Minibinder design against an Hpt domain-containing protein from Marivita sp.

Target sequence: MAVAAPEYIDPSSLAELRAVLDAEVLLGLMSKFIQDTETGLDTVEQGTSSDMEMAEILHKIAGSAAALGVVRFRQELIAAENALRNGQNTQANELIEGLRSTWNETKNRLNAAL

Starting binder sequence: MTKKEFYIKEFEKLAELQKSRLLRKIEELGGNLSPEDVIEAITYYRDAMQYDSEVIIELIEEQ

Computed backbone of the complex, before any changes:
């Protein structure tokens, strides 16, 4: 059996949220996620944080991604977090450089799903 | 209903959804369930619930 490439967003997860939550609350979840992710990525990209500080930022974003059914970006965040915690500096830098592109597509898909 | 009561009820809906997602994930893992798979599944939904609670708290505090 073929393993599918990770999708950006699990559509059933987002549909479940929409089915049970008031629209104002769902918008709150999505807006905070977008705001926190933008802030966190900006901080990490500045290059002034320690490896452990960056790992904690990425970890928290990964947790919020889980809440919204954001799949591919979360997997990339976890991979970058693990590389940072394991002292794998070259791998961590490469993974972090890829985060913004995956995030931009994720944000577009979240906004379209509203 | 007050705004705060409304948000608490919304959090209850989120908590039930995350619980059902965790149970569904455990069921999907079935008879090939490793301890690592269970820990990963629980960690995933623990982090999601923490985020959900933070959002609800902020919404309540903004009222």
């Amino acid at each position: 059996m073929a393993v599918a490439a990770p999708e950006y967003i699990d559509p059933s997860s987002l549909a479940e949220l929409r089915a049970v939550l008031d629209a104002e609350v769902l918008l709150g979840l999505m807006s905070k996620f977008i705001q926190d992710t933008e802030t966190g990525l900006d901080t990490v990209e500045q290059g002034t944080s320690s490896d452990m500080e960056m790992a904690e930022i990425l970890h928290k974003i990964a947790g919020s991604a889980a809440a919204l059914g954001v799949v591919r970006f979360r997997q990339e965040l976890i991979a970058a977090e693990n590389a940072l915690r394991n002292g794998q500096n070259t791998q961590a830098n490469e993974l972090i450089e890829g985060l913004r592109s995956t995030w931009n597509e994720t944000k577009n898909r979240l906004n379209a799903a509203l | 209903m007050t705004k705060k009561e409304f948000y608490i009820k919304e959090f209850e809906k989120l908590a039930e959804l995350q619980k059902s997602r965790l149970l569904r994930k455990i069921e999907e893992l079935g008879g090939n369930l490793s301890p690592e798979d269970v820990i990963e599944a629980i960690t995933y939904y623990r982090d999601a619930m923490q985020y959900d609670s933070e959002v609800i708290i902020e919404l309540i505090e903004e009222q």

All structures and binding effects here were predicted by computer, and none is an experimental finding.

In the first round, with Glu10Val + Ala48Gln + Glu58Asp in place, the binder was predicted to fall far short of the starting design. Val10 still touched target Val25 but lost glutamate's hydrogen bond to the backbone of target Asp22, and binder Tyr7 came away from target Glu24 and Val25. Gln48 and Asp58 kept the old contacts, so the damage may have been in the binder's first helix.

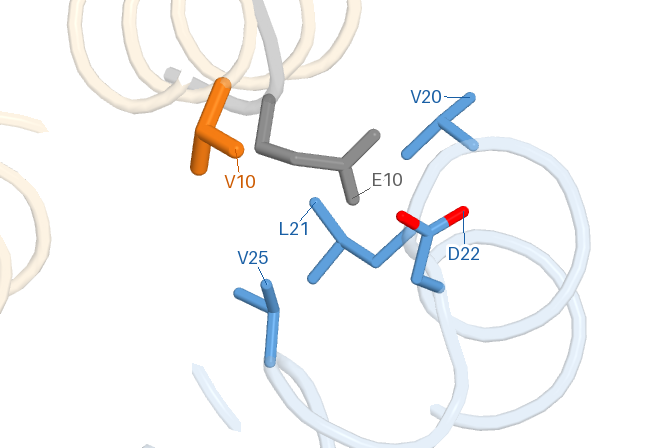
Glu10Val near target Val20, Leu21, Asp22 and Val25, with the old side chain gray, the new one orange and target residues blue. Throughout, dashed lines are the polar contacts of just the one model drawn; the discussion ignores those that don't recur across predictions.

Given Glu10Leu + Val55Thr, the starting binder was expected to bind far worse. The complex could not be modelled reliably, leaving the cause open. Glu10 had hydrogen-bonded to target Asp22, and Val55 had rested on target Leu29 and Lys32.

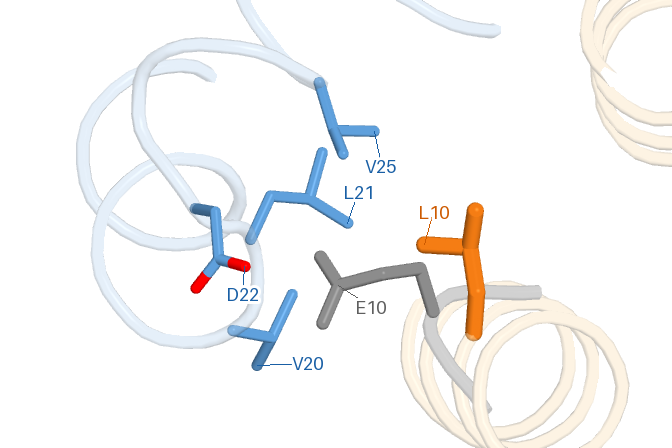
Glu10Leu near target Val20, Leu21, Asp22 and Val25.

Predicted binding under Tyr7Asn + Tyr44Phe was severely impaired. The shorter Asn7 lost both the hydrogen bond to target Glu24 and the packing on target Val25. Phe44 stayed against target Ala66 and Arg74, giving up only a backbone hydrogen bond, which made position 7 the likelier cause.

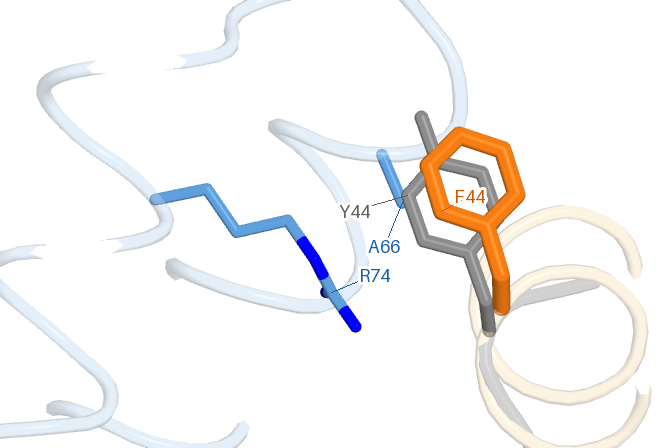
Tyr44Phe beside target Ala66 and Arg74.

When Glu10Gly + Lys13Ile + Tyr44Arg was made, computed binding stayed about level, and the starting design was retained. Gly10 left target Asp22 and Val25, while Ile13 traded a backbone hydrogen bond to target Val20 for added packing on target Leu21. Arg44 put a like charge near target Arg74, which also gained a salt bridge from binder Glu40. Gains and losses may have cancelled.

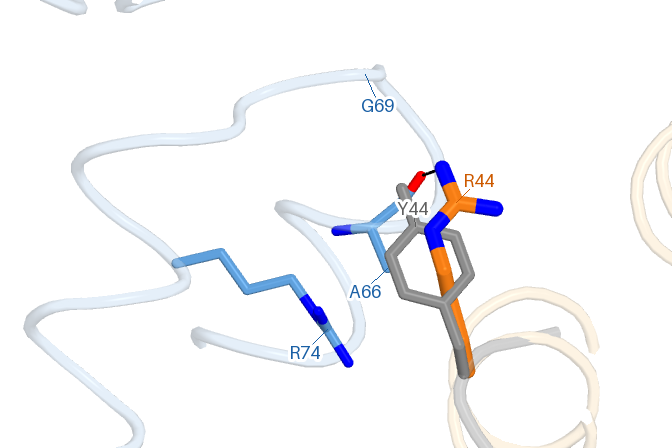
Tyr44Arg with target Ala66, Gly69 and Arg74.

With Glu10Leu + Asp47Asn + Ala48Leu, the binder appeared to perform far below the starting design in the prediction. No dependable binding arrangement emerged. Leu10 was common to both such rounds, though never tested alone, and leucine may also have been too bulky where Ala48 had met target Ala66 and Ala67.

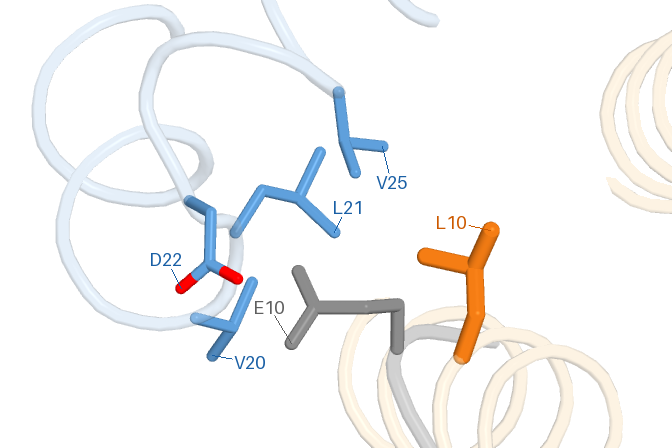
Glu10Leu alongside target Val20, Leu21, Asp22 and Val25.

Given Tyr44Ile + Tyr51Phe, the binder was predicted to bind better, and both mutations were carried forward. Phe51 lost its hydrogen bonds to the backbone of target Leu29 and Phe33, yet still packed on them and on target Lys32, Ser64 and Ala67. This largely nonpolar pocket may prefer a ring without a hydroxyl, which is costly to strip of water. Ile44 touched only target Arg74, while binder Arg21 and Asp47 gained hydrogen bonds to target Ala67 and His59, respectively. Neither mutation could be credited alone.

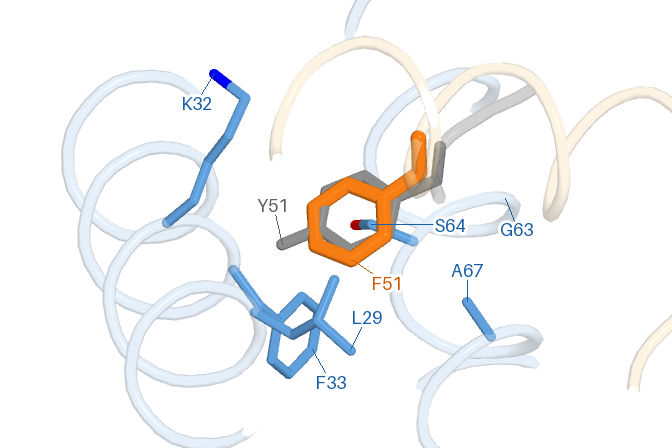
Tyr51Phe among target Leu29, Lys32, Phe33, Gly63, Ser64 and Ala67.

Modelled binding under Arg21Leu + Phe51His + Glu58Gly was impaired relative to the best design so far. Binder Leu21 could not replace arginine's salt bridge to target Glu16 or its backbone hydrogen bonds, and Gly58 gave up the salt bridge to target Lys32, although binder Glu54 picked one up. His51 kept the pocket contacts but with a more polar ring. Any of these could have contributed.

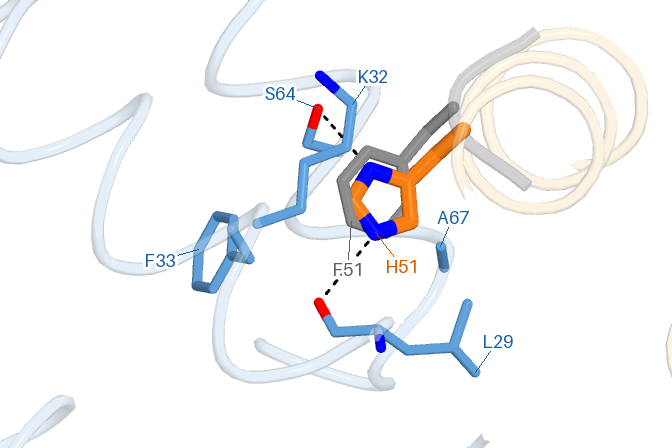
Phe51His among target Leu29, Lys32, Phe33, Ser64 and Ala67.

When Glu10Gln + Leu59Lys + Gln63Ser was made, predicted binding stayed put, and the mutations were not kept. Gln10 preserved the backbone hydrogen bond to target Asp22, suggesting that no charge was needed there. Lys59 exchanged packing on target Val25 for a salt bridge to target Glu24, and binder position 63 had no lasting contact in either form.

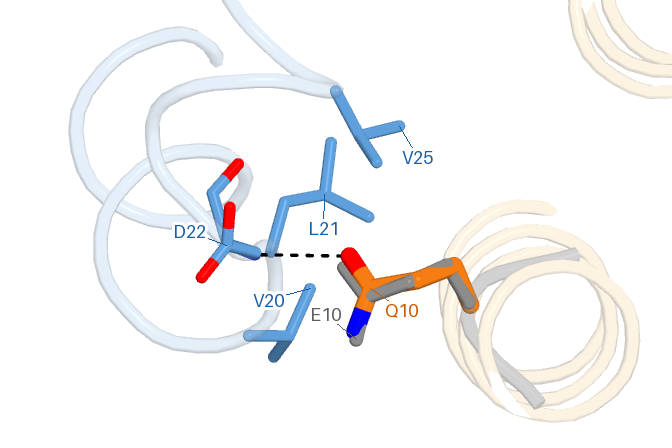
Glu10Gln near target Val20, Leu21, Asp22 and Val25.

With Leu14Met + Leu59Arg in place, the modelled binder underperformed the best design so far. Met14 packed on target Leu21 and Leu29 as leucine had. Arg59 left target Val25 without forming the salt bridge lysine had made, and binder Tyr7 lost target Glu24, so the cost probably arose around that glutamate.

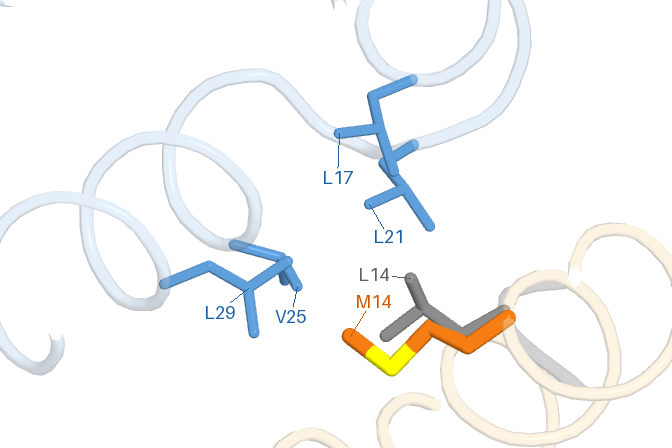
Leu14Met with target Leu17, Leu21, Val25 and Leu29.

Given Arg21Leu + Asp47Gly + Phe51Tyr, the binder was expected to bind worse. Leucine again forfeited the salt bridge to target Glu16, and Gly47 lost the hydrogen bond to target His59. Tyr51 regained its backbone hydrogen bonds, evidently without making up the difference.

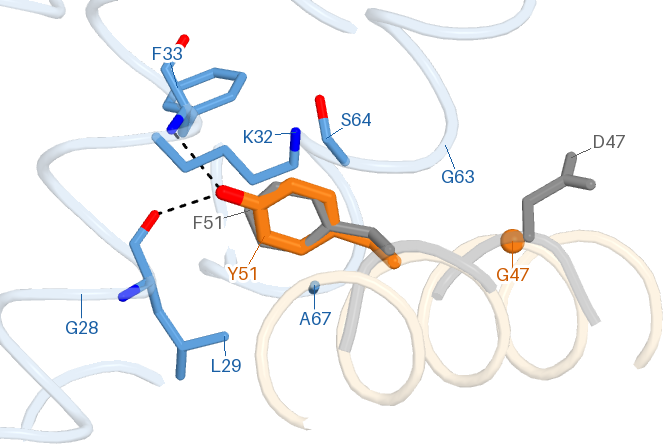
Phe51Tyr + Asp47Gly with target Gly28, Leu29, Lys32, Phe33, Gly63, Ser64 and Ala67.

Computed binding under Glu10Tyr + Arg24Gln + Arg46Leu was greatly impaired. Neutral Gln24 lost the salt bridge to target Glu16. Tyr10 made contacts of its own, but its bulk may have displaced its neighbours, since binder Phe6 lost target Asp22 and binder Tyr7 lost target Glu24. Binder Arg46 had only grazed target His59.

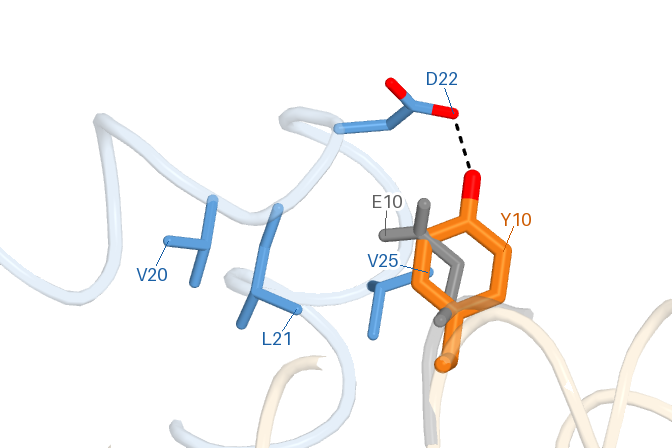
Glu10Tyr near target Val20, Leu21, Asp22 and Val25.

When Ile8Leu + Lys13Asn was made, predicted binding hardly moved, and neither mutation was adopted. Binder position 8 stayed clear of the target. Asn13 reproduced lysine's packing and backbone hydrogen bond at target Val20, so the positive charge seemed dispensable.

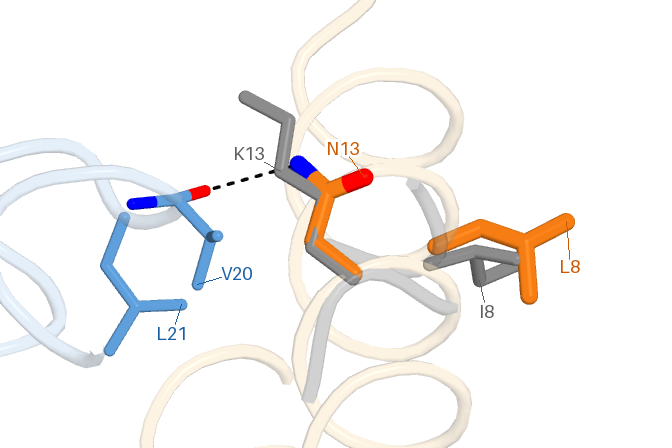
Lys13Asn + Ile8Leu with target Val20 and Leu21.

With Phe6Leu + Arg21Gln + Glu58Pro, the binder was predicted to trail the best design so far by a wide margin. Leu6 no longer reached target Asp22, and Gln21 offered target Glu16 only a hydrogen bond in place of a salt bridge. Pro58 lost target Lys32 and may have distorted the second helix, where binder Glu54 also lost its salt bridge to target Lys60.

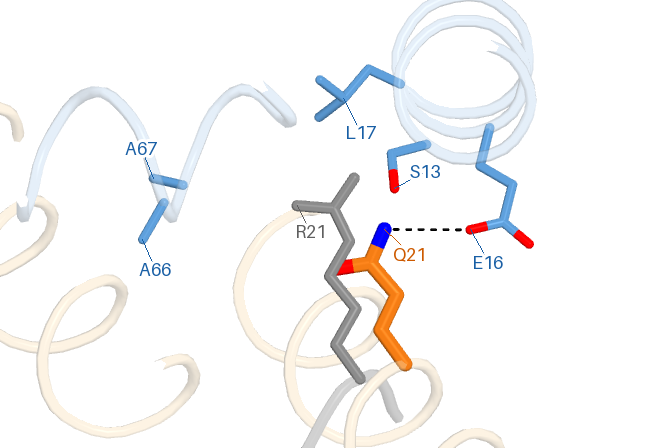
Arg21Gln with target Ser13, Glu16, Leu17, Ala66 and Ala67.

Given Asp47Glu + Phe51Met + Leu59Tyr, the binder was expected to bind much worse. Its placement on the target was too uncertain for contacts to explain the result. Swapping the rigid Phe51 ring for a flexible chain was one plausible cause.

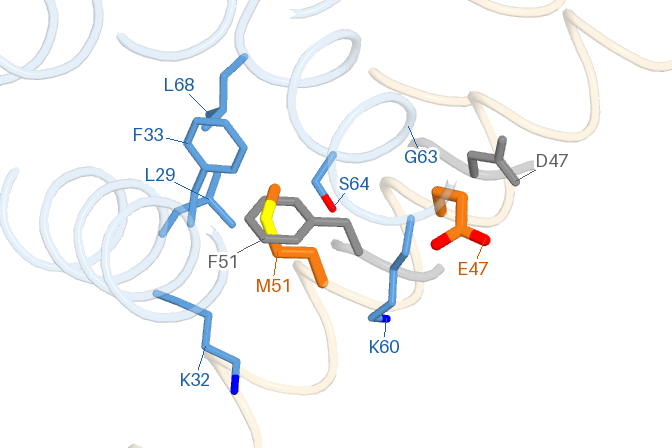
Phe51Met + Asp47Glu with target Leu29, Lys32, Phe33, Lys60, Gly63, Ser64 and Leu68.

Predicted binding under Ser20Lys + Asp52Tyr + Glu58Asp was improved, and all three joined the best design so far. Asp52 had only brushed target Leu29 and Ala67, whereas Tyr52 packed on both. Replacing a charge with a ring beside these nonpolar residues was the likeliest source of the gain, though it was not tested alone. Asp58 kept the salt bridge to target Lys32, and Lys20 made no persistent contact.

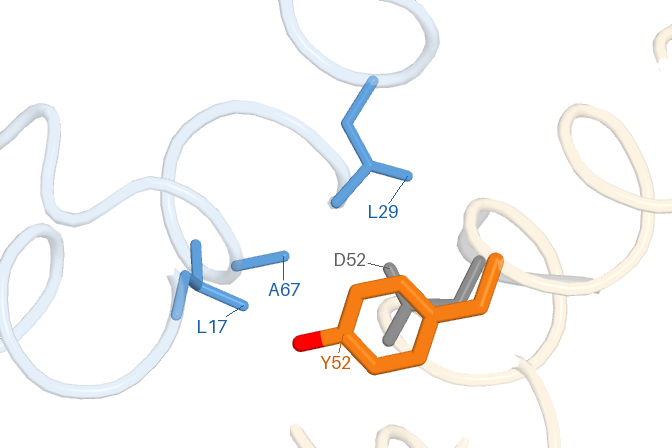
Asp52Tyr with target Leu17, Leu29 and Ala67.

When Leu14Tyr + Arg24Leu was made in that design, computed binding dropped sharply. Leu24 lost the salt bridge to target Glu16. The larger Tyr14 reached target Leu17 as well as Leu21 but may have crowded the interface, as binder Tyr52 shifted from target Ala67 toward Val25 and binder Tyr7 lost target Glu24.

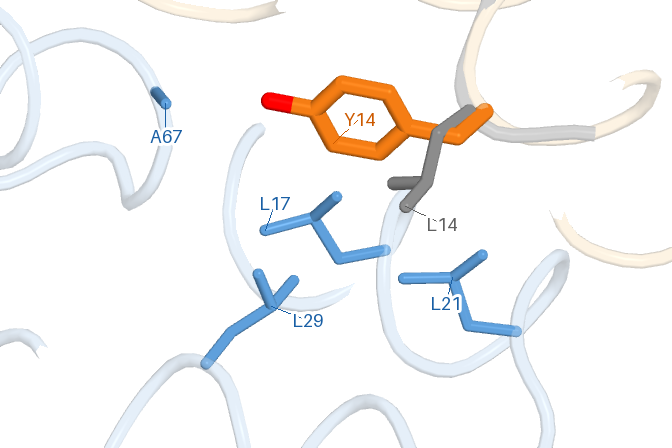
Leu14Tyr with target Leu17, Leu21, Leu29 and Ala67.

With Tyr7Phe + Glu10Gln + Leu59Val, the binder was predicted to underperform the best design so far. Lacking a hydroxyl, Phe7 could not hydrogen-bond to target Glu24, and binder Lys3 lost its salt bridge to the same residue. The shorter Val59 no longer reached target Val25. Gln10 kept glutamate's contacts, which pointed to the other two mutations.

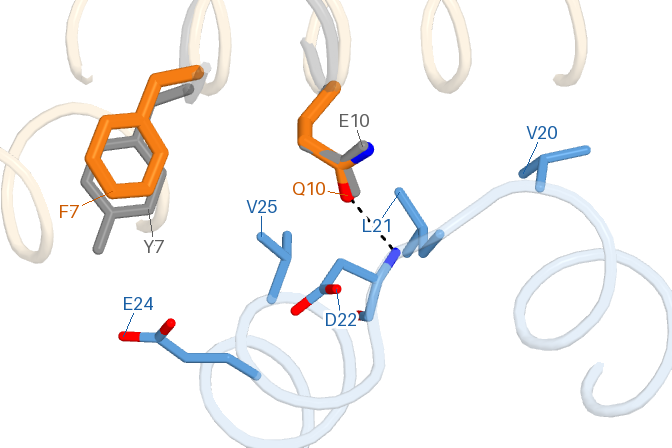
Glu10Gln + Tyr7Phe with target Val20, Leu21, Asp22, Glu24 and Val25.

The best design overall carried Ser20Lys + Tyr44Ile + Tyr51Phe + Asp52Tyr + Glu58Asp. It had a confidently modelled interface and was predicted to bind far better than the start.

Final binder sequence: MTKKEFYIKEFEKLAELQKKRLLRKIEELGGNLSPEDVIEAITIYRDAMQFYSEVIIDLIEEQ

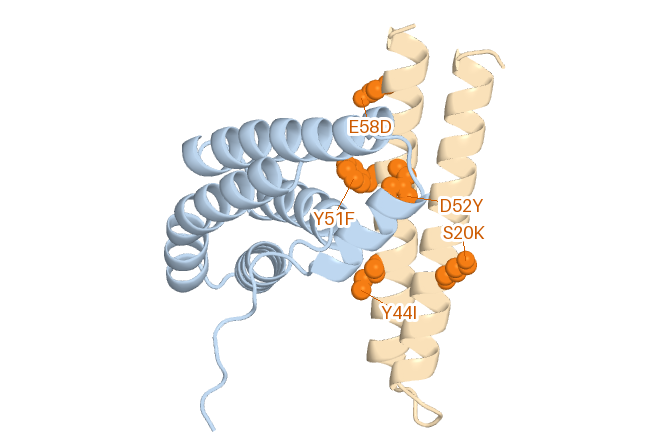
The final complex, with the target pale blue, the binder pale orange and side chains that differ from the start as orange spheres.

Although mutations always came in groups, the predictions favored a consistent pattern. On the binder's second helix, they favored Phe51 in the pocket around target Leu29, Phe33 and Ala67, with an aromatic Tyr52 beside it and nonpolar Val55 and Leu59 toward target Leu29 and Val25. Acidic side chains at binder positions 47, 54 and 58 suited target His59, Lys60 and Lys32, respectively.

On the first helix, they favored Arg21 and Arg24 against target Glu16, Leu14 against target Leu21, Phe6 on target Asp22 and Val25, and Tyr7 hydrogen-bonded to target Glu24. Every round that lost this last bond was predicted to bind worse. Binder positions 8, 13, 44 and 63 appeared tolerant, and position 10 accepted glutamate, glutamine or glycine in at least one combination.

The predictions argued against removing either arginine or the Tyr7 hydroxyl, and against valine, leucine or tyrosine at binder position 10, a bulky ring at 14, a polar ring or flexible chain at 51, and glycine or proline at 58.